Engineer: The target is a flavodoxin-like domain-containing protein from leotiomyceta: MPILIAYATSHGSTREIADRIASRLHANGLAVDCRPVDHVFSVENYSAVILGSAVHGSRWLLDAQKFLDVEAMGLQMKPTWAFSVGMAPTVRGSKWVRDRAVRRESQDIKETISRKVPKVRDHHLFAGKADGLAMSGPMRCLWSCMGGRFGDYRDWNEIDEWADVIAKELKLEGI

The starting minibinder is: SSREEFEDFLHFYILFAEIVEERAAAFRRRRAAGEVDEADEELYRRQAREDARFLRNFARVLSQ

Predicted complex (target, then binder):
């Protein structure tokens, strides 16, 4: 049975991260099915699940929340990892405070997921893109005034490393 | 939506401000315990200035 990577995205950066994780697992010899959460009818026919969403206000998108609610029992029966894509890793300021903010937001999201799927193995918060075309005009102004710059803040090495850890765990379990 | 975007930035502002205060409290505890030298003080002050500048910039935009 393949591994499911299910994602919810607003502007595509989460989909691209999901695609990169899928490519990395495939390079490790694993069969992967990568699709939006609303195109997944059941997790039953998958050996493991990686579930990801963009984040607004420390919360997953509604489609991802709904998927988690509907599939909670099935997810409990399988190895499950989660990831988020958000702005906290991209904000300027001291590295110490930014890193702590990232950890706190990531832990808060993991606690929310764990209430529905207690056996979730890990949650990781990745940086996304600060795409000016995807922001409203007032938000572009706010972003610029905070010292933010538009661009792609994704750390593909970090994403690959996270996927490699998952691949290693899955191979040890005979998946 | 612009409301969701605004709420996202406001949430981060509150989180960042809370973490800055947490760091200040942790540093005060280290100082009281005699675990802080002059280099530690200078590093803390530099980082605190960076964080304060960020919070002021955020507050300036929100006052529009």
């Amino acid at each position: 049975m393949p591994i499911l990577i299910a994602y919810a995205t607003s502007h595509g950066s989460t989909r691209e991260i999901a695609d990169r994780i899928a490519s990395r697992l495939h390079a490790n010899g694993l069969a992967v099915d990568c699709r939006p959460v609303d195109h997944v009818f059941s997790v039953e026919n998958y050996s493991a699940v990686i579930l990801g969403s963009a984040v607004h206000g420390s919360r997953w998108l509604l489609d991802a929340q709904k998927f988690l609610d509907v599939e909670a029992m099935g997810l409990q029966m399988k190895p499950t990892w989660a990831f988020s894509v958000g702005m906290a890793p991209t904000v300027r300021g001291s590295k110490w405070v930014r890193d702590r903010a990232v950890r706190r937001e990531s832990q808060d999201i993991k606690e929310t997921i764990s209430r529905k799927v207690p056996k979730v193995r890990d949650h990781h918060l990745f940086a996304g893109k600060a795409d000016g075309l995807a922001m409203s005009g007032p938000m572009r102004c706010l972003w610029s005034c905070m010292g933010g710059r538009f661009g792609d803040y994704r750390d593909w090495n970090e994403i690959d490393e996270w996927a490699d850890v998952i691949a290693k765990e899955l191979k040890l379990e005979g998946i | 939506s612009s409301r969701e975007e605004f709420e996202d930035f406001l949430h981060f502002y509150i989180l960042f401000a809370e973490i800055v205060e947490e760091r200040a409290a942790a540093f005060r505890r280290r100082r009281a315990a005699g675990e802080v030298d002059e280099a530690d003080e200078e590093l803390y002050r530099r980082q605190a200035r960076e964080d304060a500048r960020f919070l002021r910039n955020f507050a300036r935009v929100l006052s529009q």

Analyst: Every structure and binding effect discussed here is computed, not measured.

Engineer: What comes of changing the binder's F to V at position 9, L to E at 15 and E to W at 22?

Analyst: All lie in helix 1, with unknown contacts because the starting binder has no reliable placement. The design is predicted to bind worse. Its placement is also uncertain, so contacts offer no explanation.

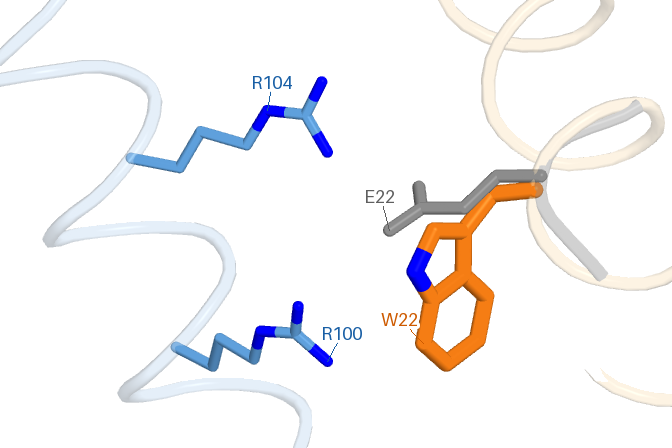
E to W at position 22 is shown by target R100 and R104, with the old binder overlaid on the new pose, old side chain gray, new orange and target blue. Each close-up shows one of several predicted models, with close polar atoms joined by dashes; the text counts only contacts that most of the models share.

Engineer: And D to P at position 8, L to F at 15 and E to I at 18?

Analyst: These helix 1 residues also lack known partners. The modelled interaction gets weaker. No clear pose emerges, though proline may disturb the helix.

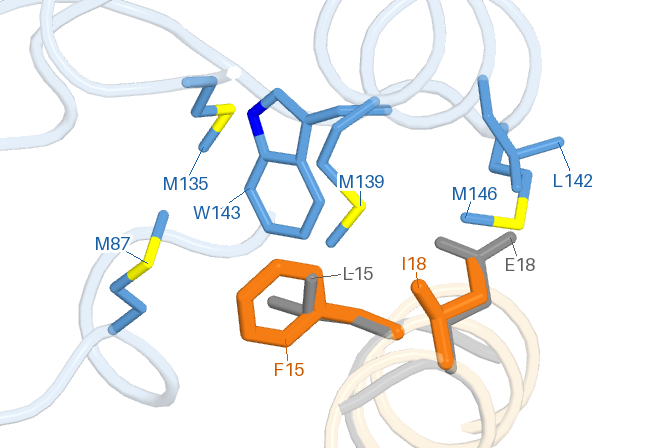
Mutations at 15 and 18 appear with target M87, M139 and W143, the old binder overlaid on the new pose.

Engineer: In helix 2, what about E to L at position 50 and F to M at 58?

Analyst: Their original contacts are unknown too. Predicted binding hardly changes and the pose stays unresolved, so the start remains the incumbent.

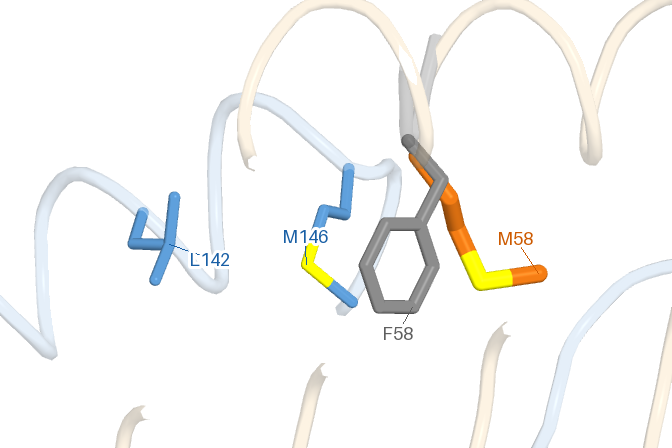
F to M at position 58 appears with target L142 and M146.

Engineer: What about E to Q at position 5 and Q to D at 47?

Analyst: There is one in each helix, neither with established contacts. This design is predicted to bind far better and becomes the incumbent. It has a defined pose, where Q5 hydrogen-bonds to the target's A134 backbone and touches M139, while D47 meets target S94. Either could help seat the binder.

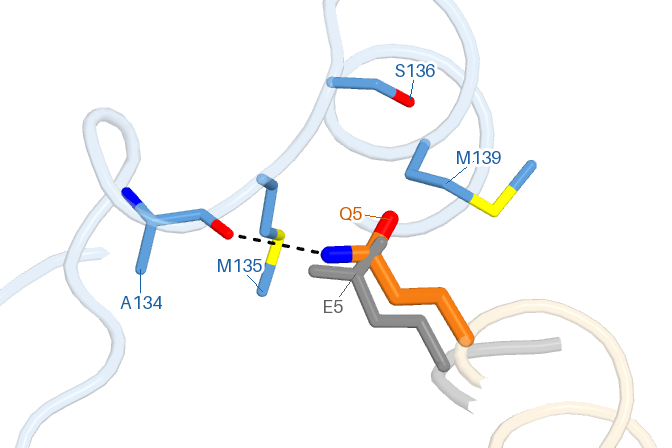
E to Q at position 5 appears with target A134 and M139.

Engineer: Suppose H goes to Q at position 11, E to T at 50 and D to F at 51?

Analyst: H11 touches target G57 and hydrogen-bonds to S58. E50 meets target G93, and D51 hydrogen-bonds to target S94 and touches V97. By the model, binding becomes far less likely. The pose turns uncertain, perhaps partly because phenylalanine cannot replace the aspartate's hydrogen bonds.

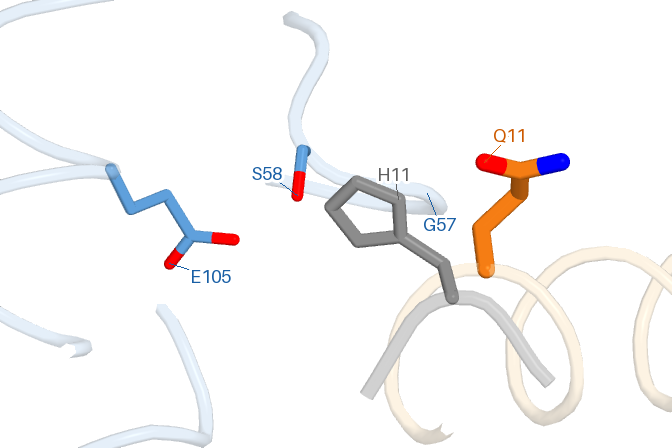
H to Q at position 11 appears with target G57, S58 and E105.

Engineer: How about F to M at position 9 and R to W at 23?

Analyst: F9 lies among target M135, M139, L142, W143 and M146, and R23 rests against target W96. The modelled interaction gets much weaker, with no dependable placement. That hydrophobic patch may prefer a ring to flexible methionine, although the bulky tryptophan could also be responsible.

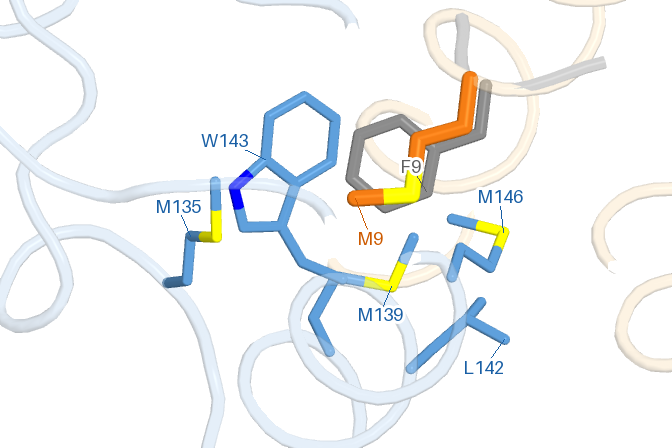
F to M at position 9 appears with target M139, W143 and M146.

Engineer: And R to L at position 23 with D to L at 51?

Analyst: R23 touches target W96, while D51 bonds to both the backbone and side chain of target S94. The pair is predicted to impair binding severely. As with the earlier hydrophobic replacement at 51, the pose becomes unclear, suggesting those hydrogen bonds matter.

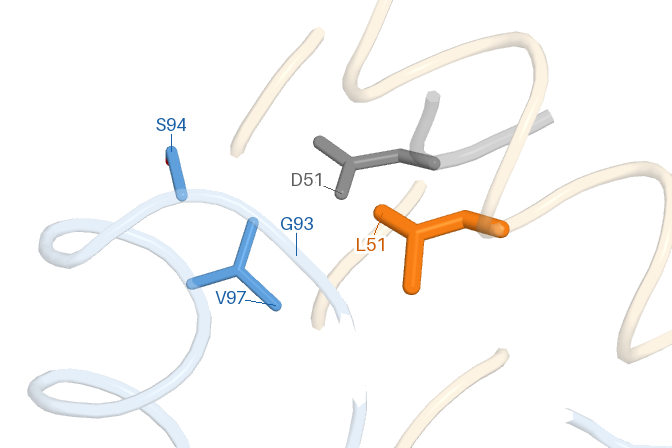
D to L at position 51 appears with target G93, S94 and V97.

Engineer: What follows from I to V at position 19, R to Y at 23 and F to E at 54?

Analyst: I19 touches target V97, R100, A101 and R104, R23 meets target W96, and F54 meets target M146. The modelled interaction gets stronger, and all three mutations carry forward. V19 adds target W96, Y23 covers target W96 and V97, and E54 lies against target R92. Broader hydrophobic coverage and an acid near arginine may both help.

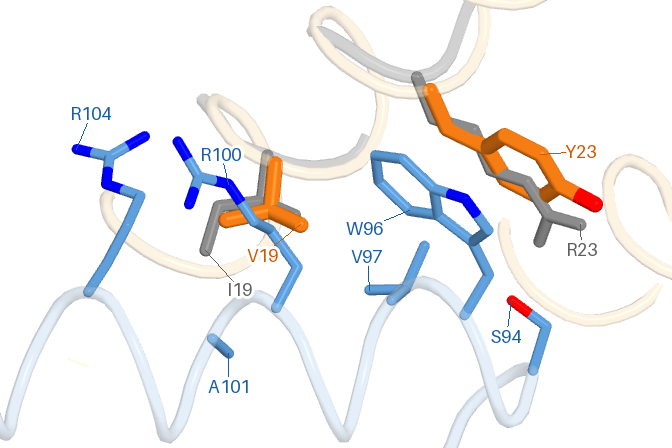
Mutations at 19 and 23 appear with target W96, V97, R100 and A101.

Engineer: What about F to L at position 9, E to D at 54 and F to L at 58?

Analyst: Both phenylalanines now touch target M146, and E54 meets target R92. The design is predicted to bind worse. L9 reaches target M139 and W143, and D54 bonds to the target's G93 backbone, but L58 finds no lasting partner. Smaller side chains may fill this surface less well.

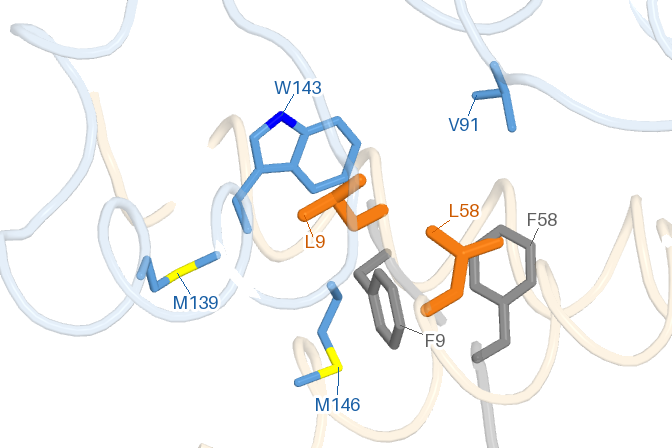
F to L at positions 9 and 58 appears with target M139, W143 and M146.

Engineer: And F to Y at position 6 with V to A at 61?

Analyst: F6 only grazes target M139, while V61 contacts target L142 and M146. Predicted binding is about the same, and the incumbent stays. Y6 brushes target L142, and A61 keeps the valine's partners and adds target C145, which may explain the tolerance.

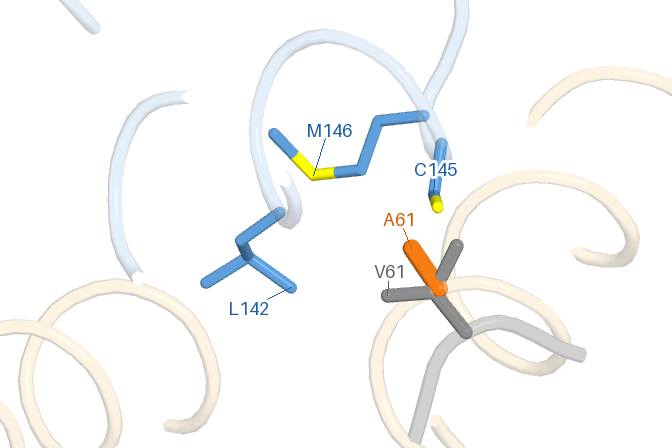
V to A at position 61 appears with target L142, C145 and M146.

Engineer: How do S to T at position 2 and F to D at 12 fare?

Analyst: S2 hydrogen-bonds to target S136, and F12 rests on target M87 and A88. The modelled interaction is essentially unchanged, so neither is kept. T2 loses steady contact and D12 sits near the like charge of target E105. The contacts don't explain why this costs so little.

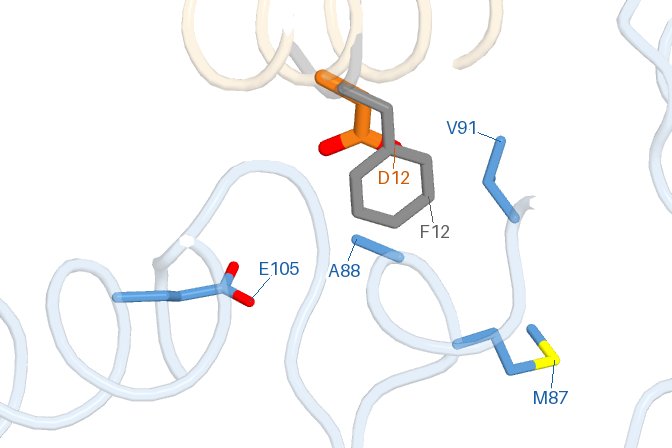
F to D at position 12 appears with target M87, A88 and E105.

Engineer: What about F to L at position 12 and F to Q at 16?

Analyst: F12 touches target M87 and A88, and F16 touches target G93 and V97. The mutations are predicted to improve binding, and both join the incumbent. L12 nestles against target M87, V91 and R149. Q16 touches target V91 and hydrogen-bonds to the R92 backbone and R149. An amide plausibly satisfies polar loop groups that a phenyl ring cannot, though its effect isn't isolated.

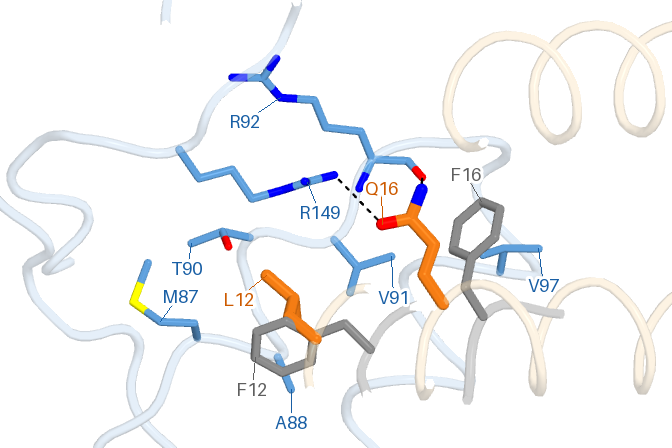
Mutations at 12 and 16 appear with target M87, V91, R92 and R149.

Engineer: Suppose F goes to Q at position 9, Y to R at 23 and V to A at 61?

Analyst: F9 now contacts target A130, W143 and F150. Y23 covers target W96 and V97, and V61 meets target W143 and M146. This design is much less likely to bind, by the model. It cannot be placed reliably, possibly because hydrophobic contact shrinks at several sites together.

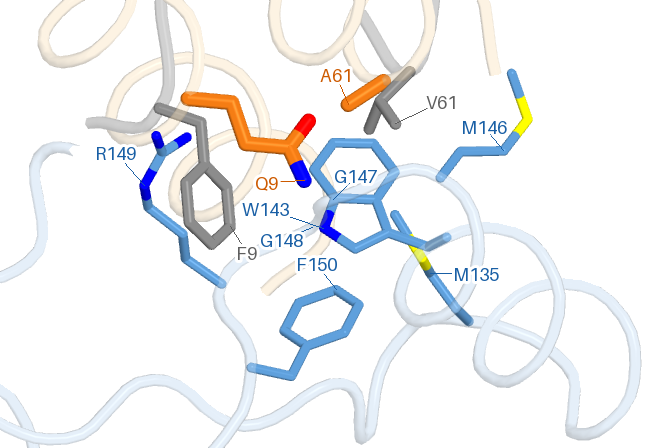
Mutations at 9 and 61 are overlaid on the earlier pose by target W143, M146 and F150.

Engineer: And L to F at position 12, Q to Y at 16 and Y to Q at 23?

Analyst: L12 and Q16 engage the target's loops around V91 and R149, while Y23 covers target W96 and V97. Predicted binding is far worse. F12 meets target A88, V91 and A101, Y16 touches only target V97, and Q23 only target W96. Losing the hydrogen bonds of Q16 and the ring of Y23 probably contributes.

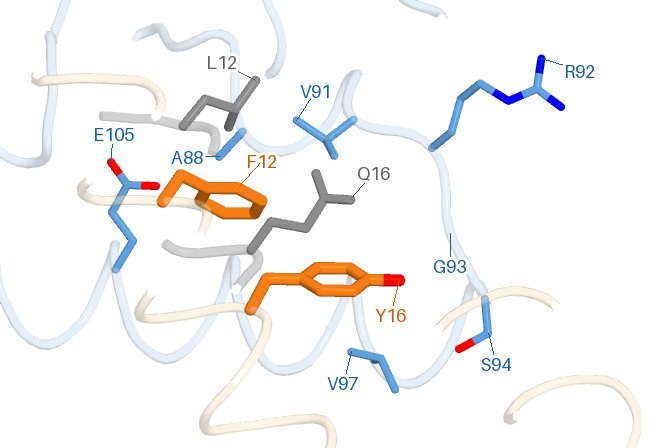
Mutations at 12 and 16 appear with target A88, V91, R92 and V97.

Engineer: What happens with E to L at position 50, F to M at 58 and V to A at 61?

Analyst: E50 touches target G93, F58 target R149, and V61 target W143 and M146. The modelled interaction gets far weaker, although these mutations appeared in neutral designs on earlier backgrounds. M58 meets target M146, but L50 and A61 disengage, and binder D51 loses its bonds to target S94. Helix 2 seems to loosen its hold.

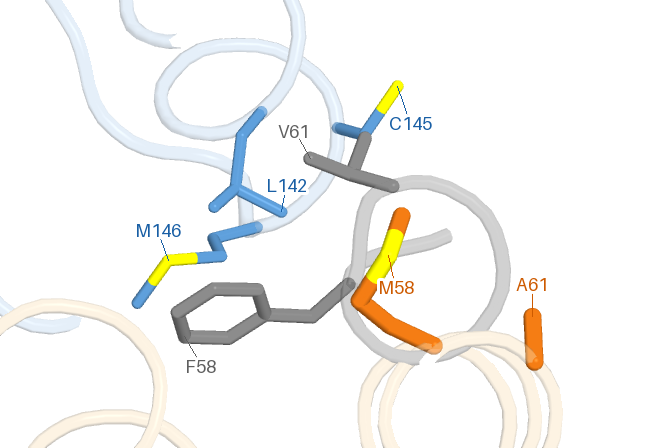
Mutations at 58 and 61 appear with target L142, C145 and M146, the old binder overlaid on the new pose.

Engineer: How about F to Y at position 9 and V to N at 20?

Analyst: F9 sits against target A130, W143 and F150, and V20 against target V97. Predicted binding holds level, and the incumbent stays. Y9 touches target W143 and R149, while N20 just skims target V97. Keeping an aromatic ring at 9 may be enough.

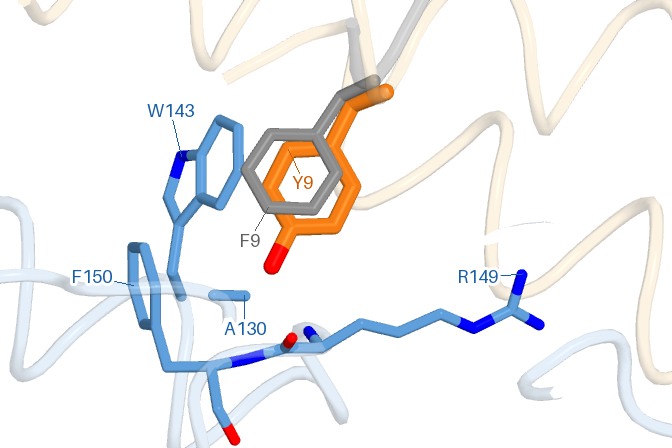
F to Y at position 9 appears with target W143, R149 and F150.

Engineer: And F to Y at position 9 with E to P at 50?

Analyst: F9 has those same partners, and E50 meets target G93. The design is predicted to bind much worse. The pose shifts, with Y9 still on target W143 and P50 out of steady contact. Since tyrosine was tolerated in the previous design, proline distorting helix 2 is the likelier cause.

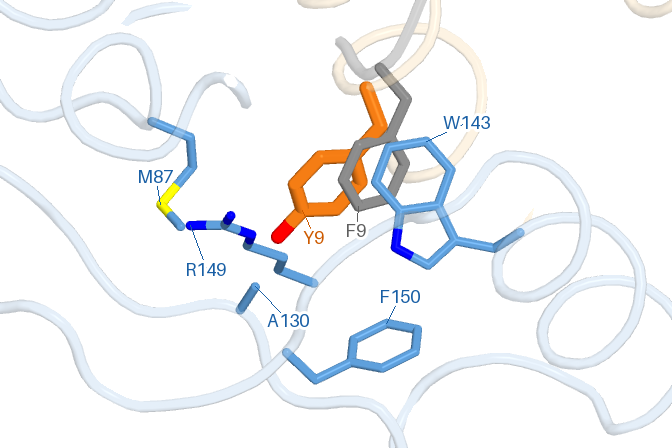
F to Y at position 9 appears with target M87, A130 and W143.

Engineer: What about F to D at position 9 and D to Y at 47?

Analyst: F9 occupies the target's A130, W143 and F150 patch, and D47 touches target S94. By the model, binding is far less likely, and no trustworthy pose remains. Burying a charge among aromatic rings is probably costly, though losing D47 may matter too.

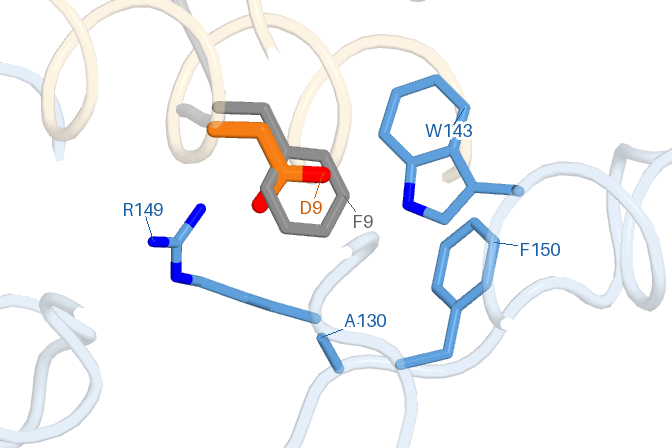
F to D at position 9 is overlaid on the earlier pose by target A130, W143 and F150.

Engineer: Which design is best overall?

Analyst: The incumbent carrying Q5, L12, Q16, V19, Y23, D47 and E54 has a confidently modelled interface and is predicted to bind far better than the start: SSREQFEDFLHLYILQAEVVEEYAAAFRRRRAAGEVDEADEELYRRDAREDARELRNFARVLSQ

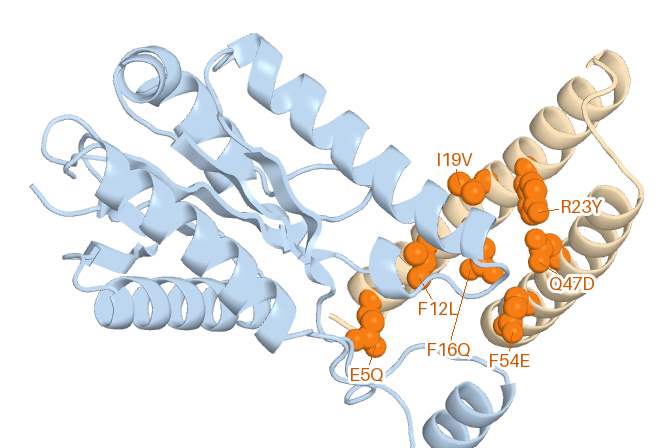
The whole complex shows the target in pale blue and the binder in pale orange, with side chains changed from the start as orange spheres.

Engineer: What does this target want from a binder?

Analyst: The predictions favor an aromatic ring at binder position 9 against target W143, and hydrophobic contact from V19 and Y23 over target W96 and V97. Along the target loop from V91 to S94, they favor polar partners: an amide at 16, a hydrogen-bonding aspartate at 51, and acids at 47, 50 and 54. Binder Q5 bonds to the target's D131 backbone, E18 and E22 form salt bridges with target R104, and F58 and V61 rest on target R149 and M146 respectively. Position 12 appears more tolerant.

Designs with a nonaromatic residue at 9, a hydrophobic one at 51 or a proline within a helix are all predicted to bind worse. Because the mutations come in groups, each single-position preference remains an inference.